Designing a minibinder against a bacterial mevalonate kinase

This site on mevalonate kinase, from the Bacteroidota/Chlorobiota group, poses a mixed chemical problem. Greasy side chains that gain from being covered lie among charged and polar groups, which give up water reluctantly unless offered another partner. A binder has to accommodate both, across helices and loops. Every structure and binding effect described here was predicted by computation, and none was measured.

Target sequence: MITEKGPVFNSKILLFGEYSLMKGSMALCIPYAKFTGQLLIDNSSEGRSKHPSVVYLSEYLDFLEKNNFDQIINTQEFRLDIERGLYFNLNIPISYGLGSSGAIVAAIYNSYFLQESSNTLSELKTIFSRMESYYHGKSSGLDPLVSYLNKAVLLAENNKLKTIELSKESNKNDISIFLIDTKTIGETQPLVNWFLEKYKMESYSSAIQNQLVPINNNCINNLLSGNDDELFSNIKSLSEFTFDYFNQMIPKSVEKIWKSGLETGNYYLKLCGSGGGGMMLGFTNDIENTLHKLRNYEIHFLER

Starting binder, 75 residues: QSVERRVRYLNFLLPALEDYPSVAAETEEVRREYEALVAANPPPEEMIRRLKEIKREIFALFDLGQERQAGKQEF

The two are predicted to dock like this:
Amino acid sequence: MITEKGPVFNSKILLFGEYSLMKGSMALCIPYAKFTGQLLIDNSSEGRSKHPSVVYLSEYLDFLEKNNFDQIINTQEFRLDIERGLYFNLNIPISYGLGSSGAIVAAIYNSYFLQESSNTLSELKTIFSRMESYYHGKSSGLDPLVSYLNKAVLLAENNKLKTIELSKESNKNDISIFLIDTKTIGETQPLVNWFLEKYKMESYSSAIQNQLVPINNNCINNLLSGNDDELFSNIKSLSEFTFDYFNQMIPKSVEKIWKSGLETGNYYLKLCGSGGGGMMLGFTNDIENTLHKLRNYEIHFLER
Amino acid sequence: QSVERRVRYLNFLLPALEDYPSVAAETEEVRREYEALVAANPPPEEMIRRLKEIKREIFALFDLGQERQAGKQEF
């Protein structure tokens, strides 16, 4: 018998803020319902022995206990549920930049957090950052926050968090957003480490602060205000900057089409998370031409 | 009990600030305040009020620590 141990949690897309978020930029992260995860209990002997996440959840519980989380998480109930066949049922592609670890963190918090739910958004983000640190080291906590709230989250310039209703506001945009599946897996931590080492160089950090951060923030503001012409112009600048300054994060399989988009102006690509593999984001105002130029790639348009 | 739950929360939060050495001096001040409060063991109404204040101080230090380590101040 399979029973539910909580609700379904959506994956996420970081529309804007990759890498620049670490250096003080705004960020905009949205839930993505195509991919989901949910805690279930399969108490059959076959379910308990076969599901890979049983081992994974046991290791995560060990992390929680070693890091003093038993003060705020019901680790006793969590352990008993694992023994009863608790697993995380997911179709979120792992290491694809879609926040599989964020969805798992949100689900565990939802089912086992002991404190009263009076935490502010900033407080939740801090707790989630620490819970997610098990997976890939440092975490902003934004992914699990978006999955937990099932709402778009804006990190504004003054470091202020708020939820927004993006789909109602953006229906007037001409620009279509899509995902490209690179069919490769990237490793987040080596790319983040490479970025942090490059940032020690004054010329690189100056480019991030004086070019990337303003371009990123303009894209967010243009999207939220419905300023499509400026949005597309700023997305071009973002895509150019990424090609020049984040080349390590661009998989070889998409390098040629990235450059082609910049040359033709039909579409512009950007990272979807840390890069190196998984999904890439794209923006276009000419769907037909974009589909023709990208016909050899698997593409998924975001619903509007 | 409300006091017990709040004490457990702070017992989690204070050690977690060790991840932010850039705020170590501020953290030590808050730790001393917390330890003095626990030792004084005032009536529950006063205890809850003071525990809420300390929680706010701790989260402000998480924010400051994250800001200092995000590179705005790392040059």

At the start, the binder's first helix laid Y9 and F12 against the target surface around I72, and its D19 paired with target R130. Its third helix met target E123 and T126, and its tail ended in F75. Each candidate was made from the incumbent, the best design up to that point. All edits refer to binder positions.

The first candidate, F12Y, outperformed the start in silico. The ring stayed against target N68, F69, Q71 and I72, while the added hydroxyl allowed a hydrogen bond to target R130. Gaining a polar partner without giving up the aromatic surface plausibly explains the benefit, although binder A16 lost its touch on R130. This became the incumbent.

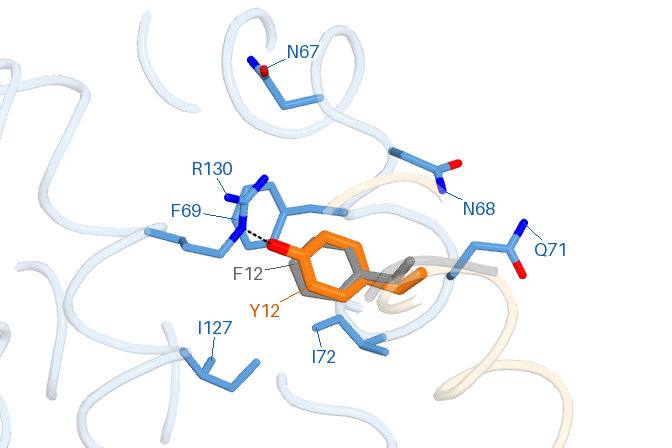
F12Y beside target N68, F69, Q71, I72 and R130, with the old side chain gray, the new one orange and target residues blue. Only one of the repeated predictions is pictured each time, with dashes for its possible hydrogen bonds; the discussion ignores those that don't recur across predictions.

Y12F/K55L/F59R scored above that incumbent. Restoring phenylalanine removed the hydrogen bond to target R130. Leucine at 55 gave up the lysine's bonds to target N119 and E123 and found no lasting partner. Arginine at 59 now supplied the salt bridge to E123 and leaned on target T120. The binder also shifted, bringing its Y9 into a hydrogen bond with E123. That acid may be better served by this arrangement, but no single edit can be credited. All three were carried forward.

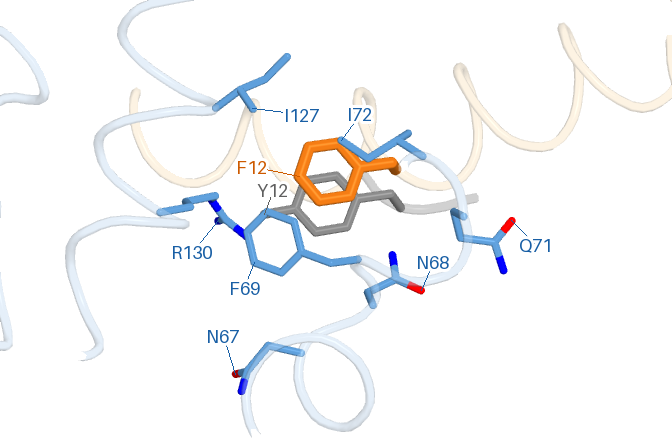
Y12F shown with target N68, F69, Q71, I72 and R130.

With Y9T, the predicted effect was negative. The tyrosine had covered target I72, F113, Q115 and E123 and hydrogen bonded to N119 and E123. Threonine traded all of that for contact and a hydrogen bond with target E116. It kept a hydroxyl but presumably lacked the reach and surface to span the patch, and it was dropped.

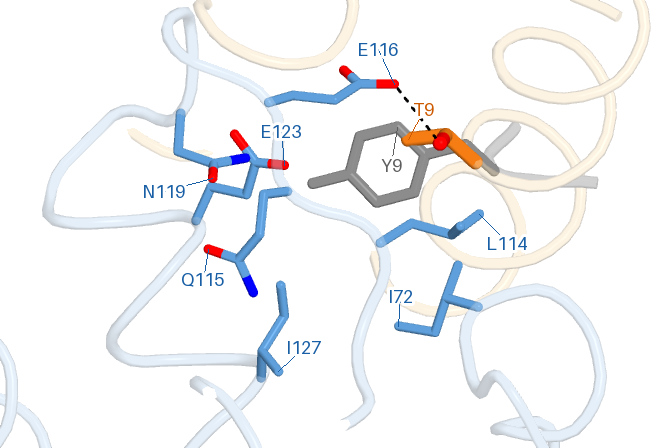
Y9T among target I72, Q115, E116, N119 and E123.

P15Q scored about level with the incumbent. Proline had only grazed target R130, whereas glutamine hydrogen bonded to target N68 and, through its backbone, to R130. Such bonds may do little more than replace bonds to water. Proline stayed.

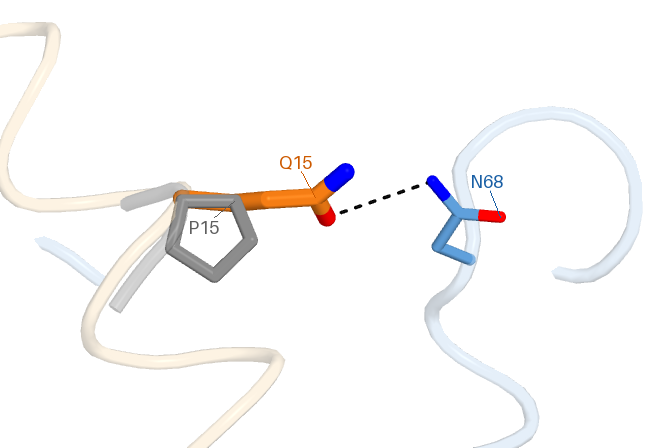
P15Q next to target N68.

Y9H/Q66P underperformed in silico. The smaller histidine ring merely brushed the target where tyrosine had packed and hydrogen bonded. Proline at 66 kept a backbone hydrogen bond to target N159 but lost the glutamine's bond to K125, and it could also strain the third helix. Either edit might account for the decline, and neither was kept.

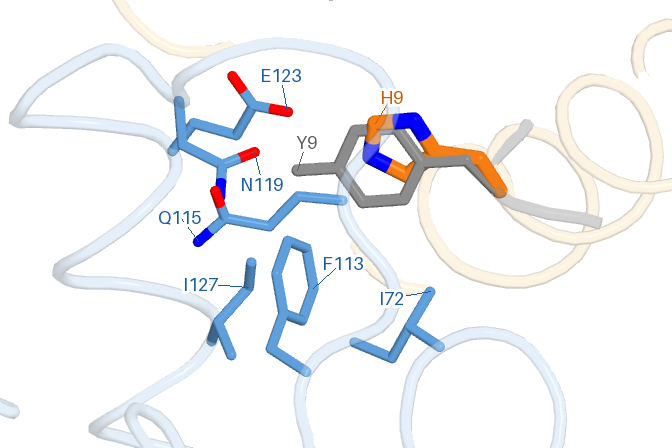
Y9H with target I72, F113, Q115, N119 and E123.

Y9F/F12D/K72H was predicted to bind far more weakly, and no reliable bound arrangement emerged. The edits removed the hydroxyl at 9, put a carboxylate where a ring had covered target F69 and I72, and replaced a lysine that scarcely met target M22. Charge on a greasy patch is a reasonable suspect, but the effects cannot be separated. The incumbent stood.

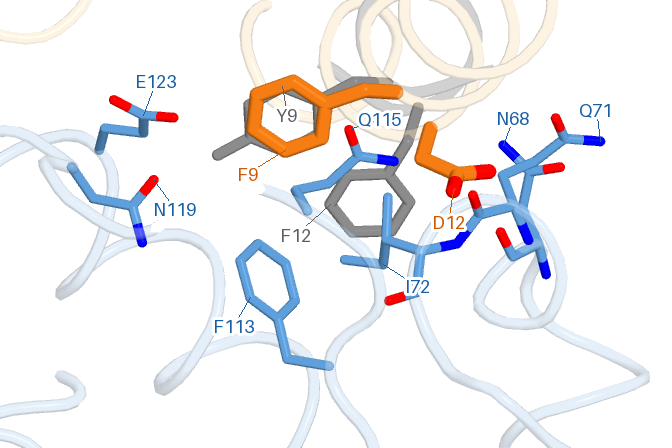
Y9F and F12D overlaid on the incumbent's pose, near target N68, I72, F113 and E123.

F12V/D19K/E67F also scored far below the incumbent and was discarded, with its placement on the target uncertain. Valine offered less surface than the ring at 12. Lysine at 19 put a positive charge where aspartate had paired with target R130, and phenylalanine replaced an acid lying against target K160. Lost packing and poorer charge matching could both have contributed.

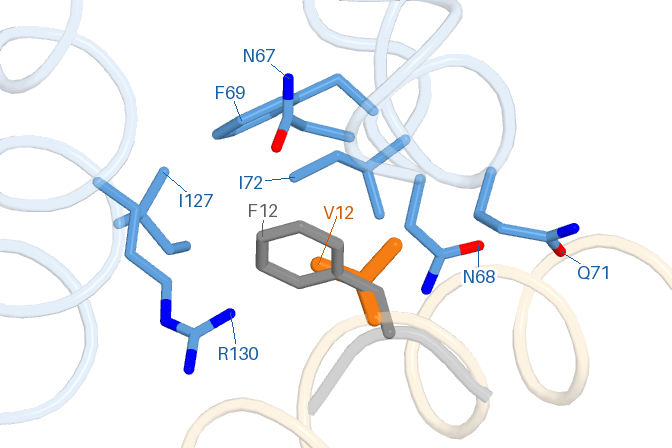
F12V overlaid on the incumbent's pose, with target N68, F69, I72 and R130.

K72N/Q73N was computed to be favorable. Position 72 went from a glancing contact with target M22 to a hydrogen bond between the two backbones. At 73, glutamine had rested on target L21 and L155. The shorter asparagine stayed against L21 and hydrogen bonded to its backbone and to target N159. Binder F75 also gained a backbone bond to target S140, and binder Y20 a bond to target K125. Asparagine suits tight turns, so the pair may have helped seat the tail. Both edits entered the incumbent.

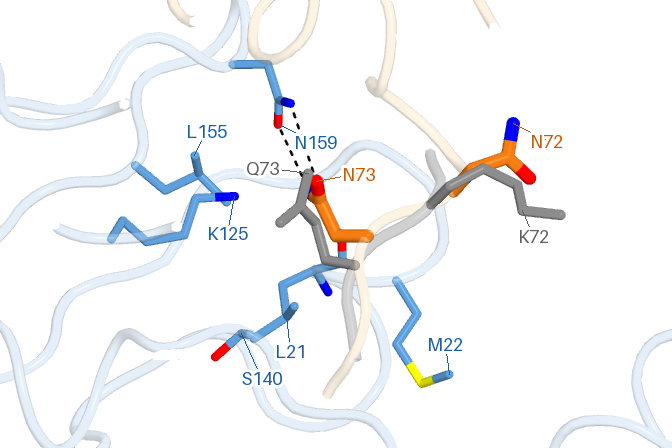
K72N and Q73N near target L21, M22, S140, L155 and N159.

For A70V/F75L, the predicted effect was roughly neutral. Valine touched target N159 just as alanine had. F75 had occupied a pocket including target L14, E18, Y19, L21, M22, T188 and V192. Leucine kept several of those neighbors but lost others, including L14, L21 and T188, along with the backbone bond to S140. The pocket seems to accept a smaller hydrophobic group, unless valine masked a cost. The incumbent was unchanged.

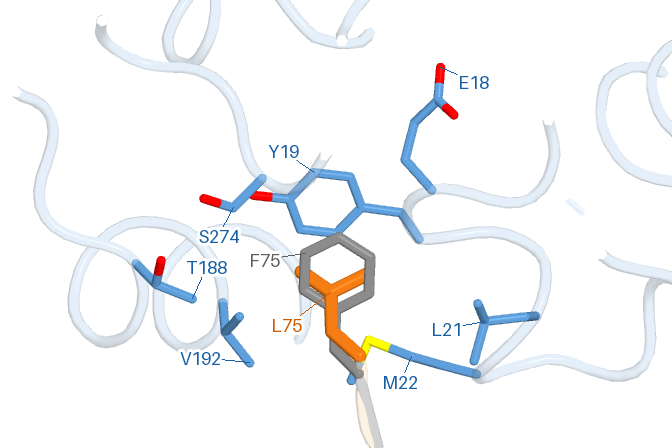
F75L among target E18, Y19, L21, M22, T188, V192 and S274.

Y9P/P15Q/D63N was computed to be strongly unfavorable and gave no trustworthy complex. Proline removed the tyrosine that lay over target I72 and F113, and took a backbone amide hydrogen out of the first helix. D63N neutralized a hydrogen bond partner of target S122. Since P15Q alone had been tolerated in an earlier incumbent, suspicion falls more on the other two edits. None was retained.

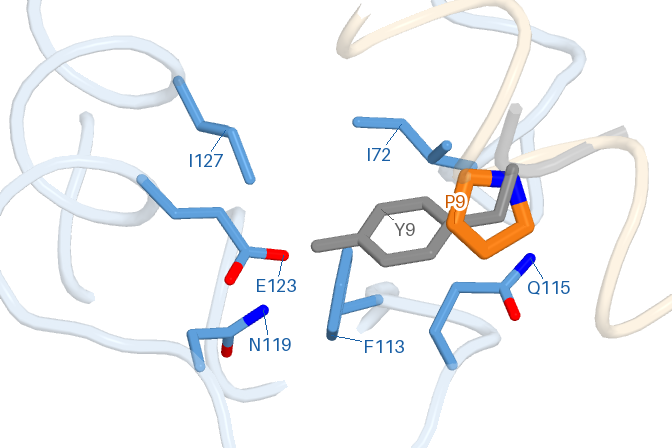
Y9P overlaid on the incumbent's pose, with target I72, F113, Q115 and E123.

R5Q/F62L made little difference in silico. Position 5 kept its hydrogen bond to target Q115, which came from the backbone and so did not require arginine. Leucine at 62 still lay against target E123 and T126, though no longer S122. Elsewhere, binder Y20 lost contacts while R59 and Q66 gained bonds to the target backbone, perhaps evening things out. The edits were not adopted.

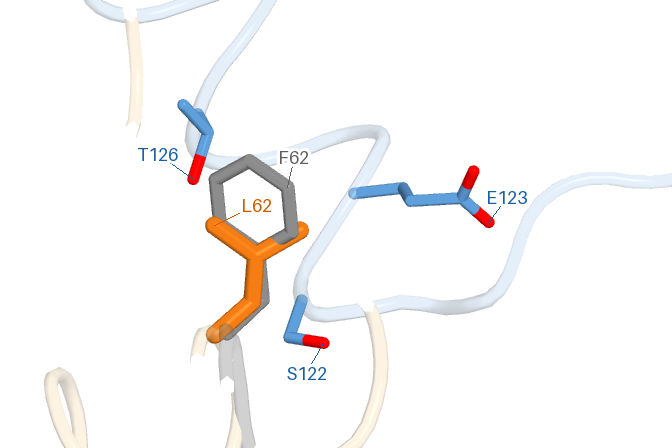
F62L beside target S122, E123 and T126.

R5K/F12I/D63N underperformed by a wide margin, leaving no dependable model of the complex. Lysine preserved the charge at 5, and asparagine again replaced the acid facing target S122. Isoleucine kept position 12 hydrophobic, but its branched shape may fit target N68, F69 and I72 less well than a flat ring. With D63N present, that remained an inference. The candidate was set aside.

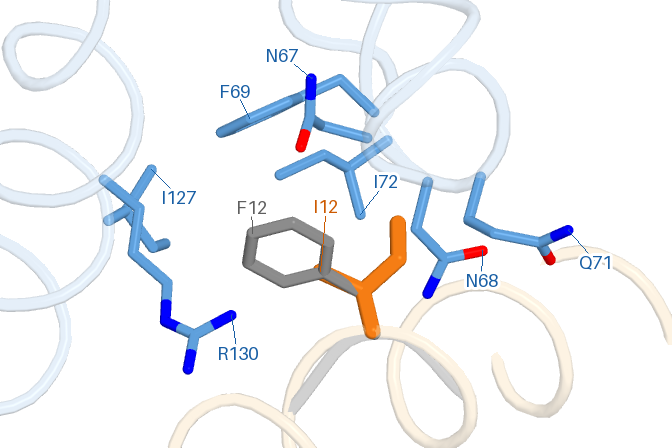
F12I overlaid on the incumbent's pose, near target N68, F69 and I72.

The predicted effect of Y9K/F12Q/D19I was strongly negative, and the binder could not be placed with confidence. Both rings around target I72 became flexible polar side chains, and isoleucine could not form the salt bridge to target R130. Removing three of the first helix's attachments together probably left too little to hold it. The incumbent remained.

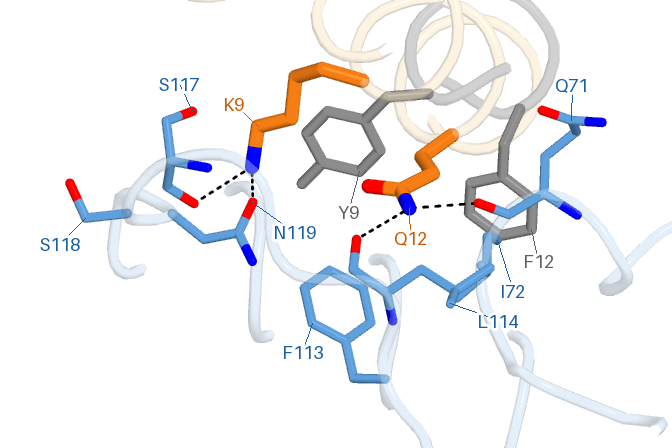
Y9K and F12Q with target Q71, I72, F113 and N119.

Q69E neither outperformed nor underperformed the incumbent appreciably in silico. Glutamine had skimmed target K125 and N159, and glutamate skimmed only N159, forming no salt bridge with the lysine. The binder's tail gained backbone bonds to target G24 and M22, while binder Y20 lost its bond to K125. Position 69 appeared peripheral, and glutamine was kept.

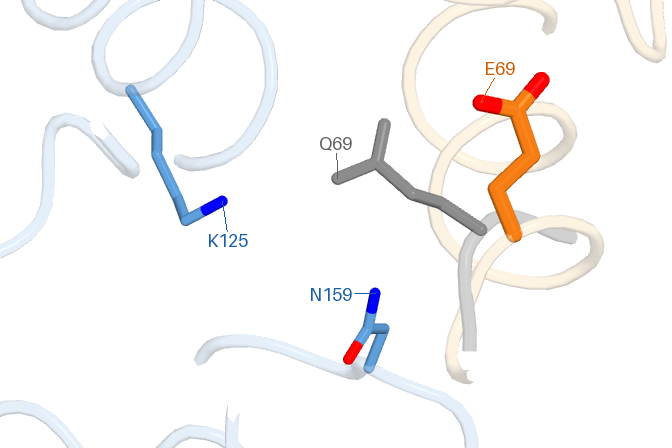
Q69E near target K125 and N159.

Q66K/N72H/E74N scored well below the incumbent, with no credible binding geometry. Q66 had touched target S122 and L161 and hydrogen bonded to K125 and N159. Lysine cannot accept a hydrogen bond from K125 and might repel it. The other edits changed the residue bonded to the backbone of target M22 and removed an acid beside target K138. Their individual costs were unresolved, and all were rejected.

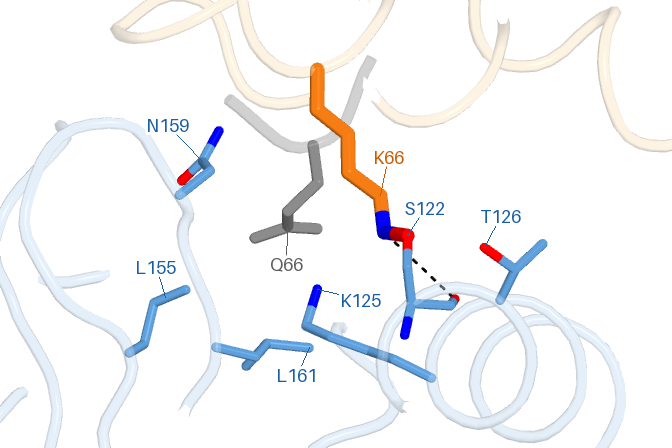
Q66K with target S122, K125, N159 and L161.

The best design overall was therefore the start plus K55L/F59R/K72N/Q73N. It was predicted to bind much more tightly than the start, with a confidently modelled interface.

Final binder: QSVERRVRYLNFLLPALEDYPSVAAETEEVRREYEALVAANPPPEEMIRRLKEILREIRALFDLGQERQAGNNEF

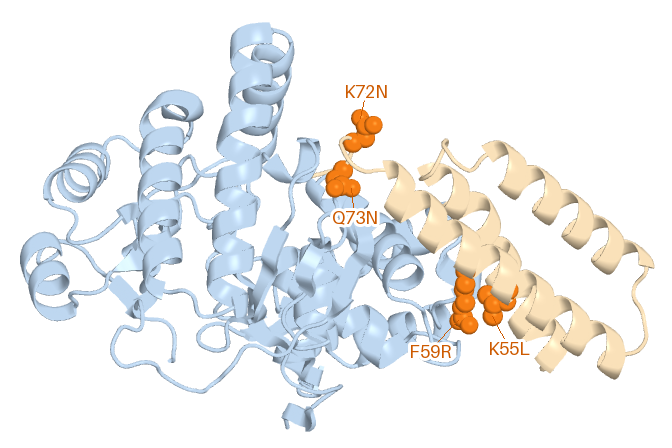
The whole final complex, with the target pale blue, the binder pale orange and side chains that differ from the start as orange spheres.

The predictions favor two aromatic side chains on the binder's first helix. Tyrosine at 9 covers target I72 and F113 while bonding to E123, and phenylalanine or tyrosine at 12 covers target F69 and I72. Shrinking 9 to threonine was unfavorable by itself, and every candidate without a ring at 12 fared very poorly, though always alongside other edits.

Around those rings, the favored pattern is an acid at binder 19 for target R130, arginine at 59 for target E123, aspartate at 63 for target S122, and glutamine at 66 for target K125 and N159. The tail did best with asparagines at 72 and 73 along target L21 and M22, and a hydrophobic residue at 75 in the adjoining pocket. These preferences come from combined edits and modelled contacts, so they are less certain individually. Binder positions 5, 15, 62, 69 and 70 tolerated at least one change. The predictions argue against small or charged replacements for the two rings, new prolines in the contacting helices, and positive charges facing the target's own lysines and arginines.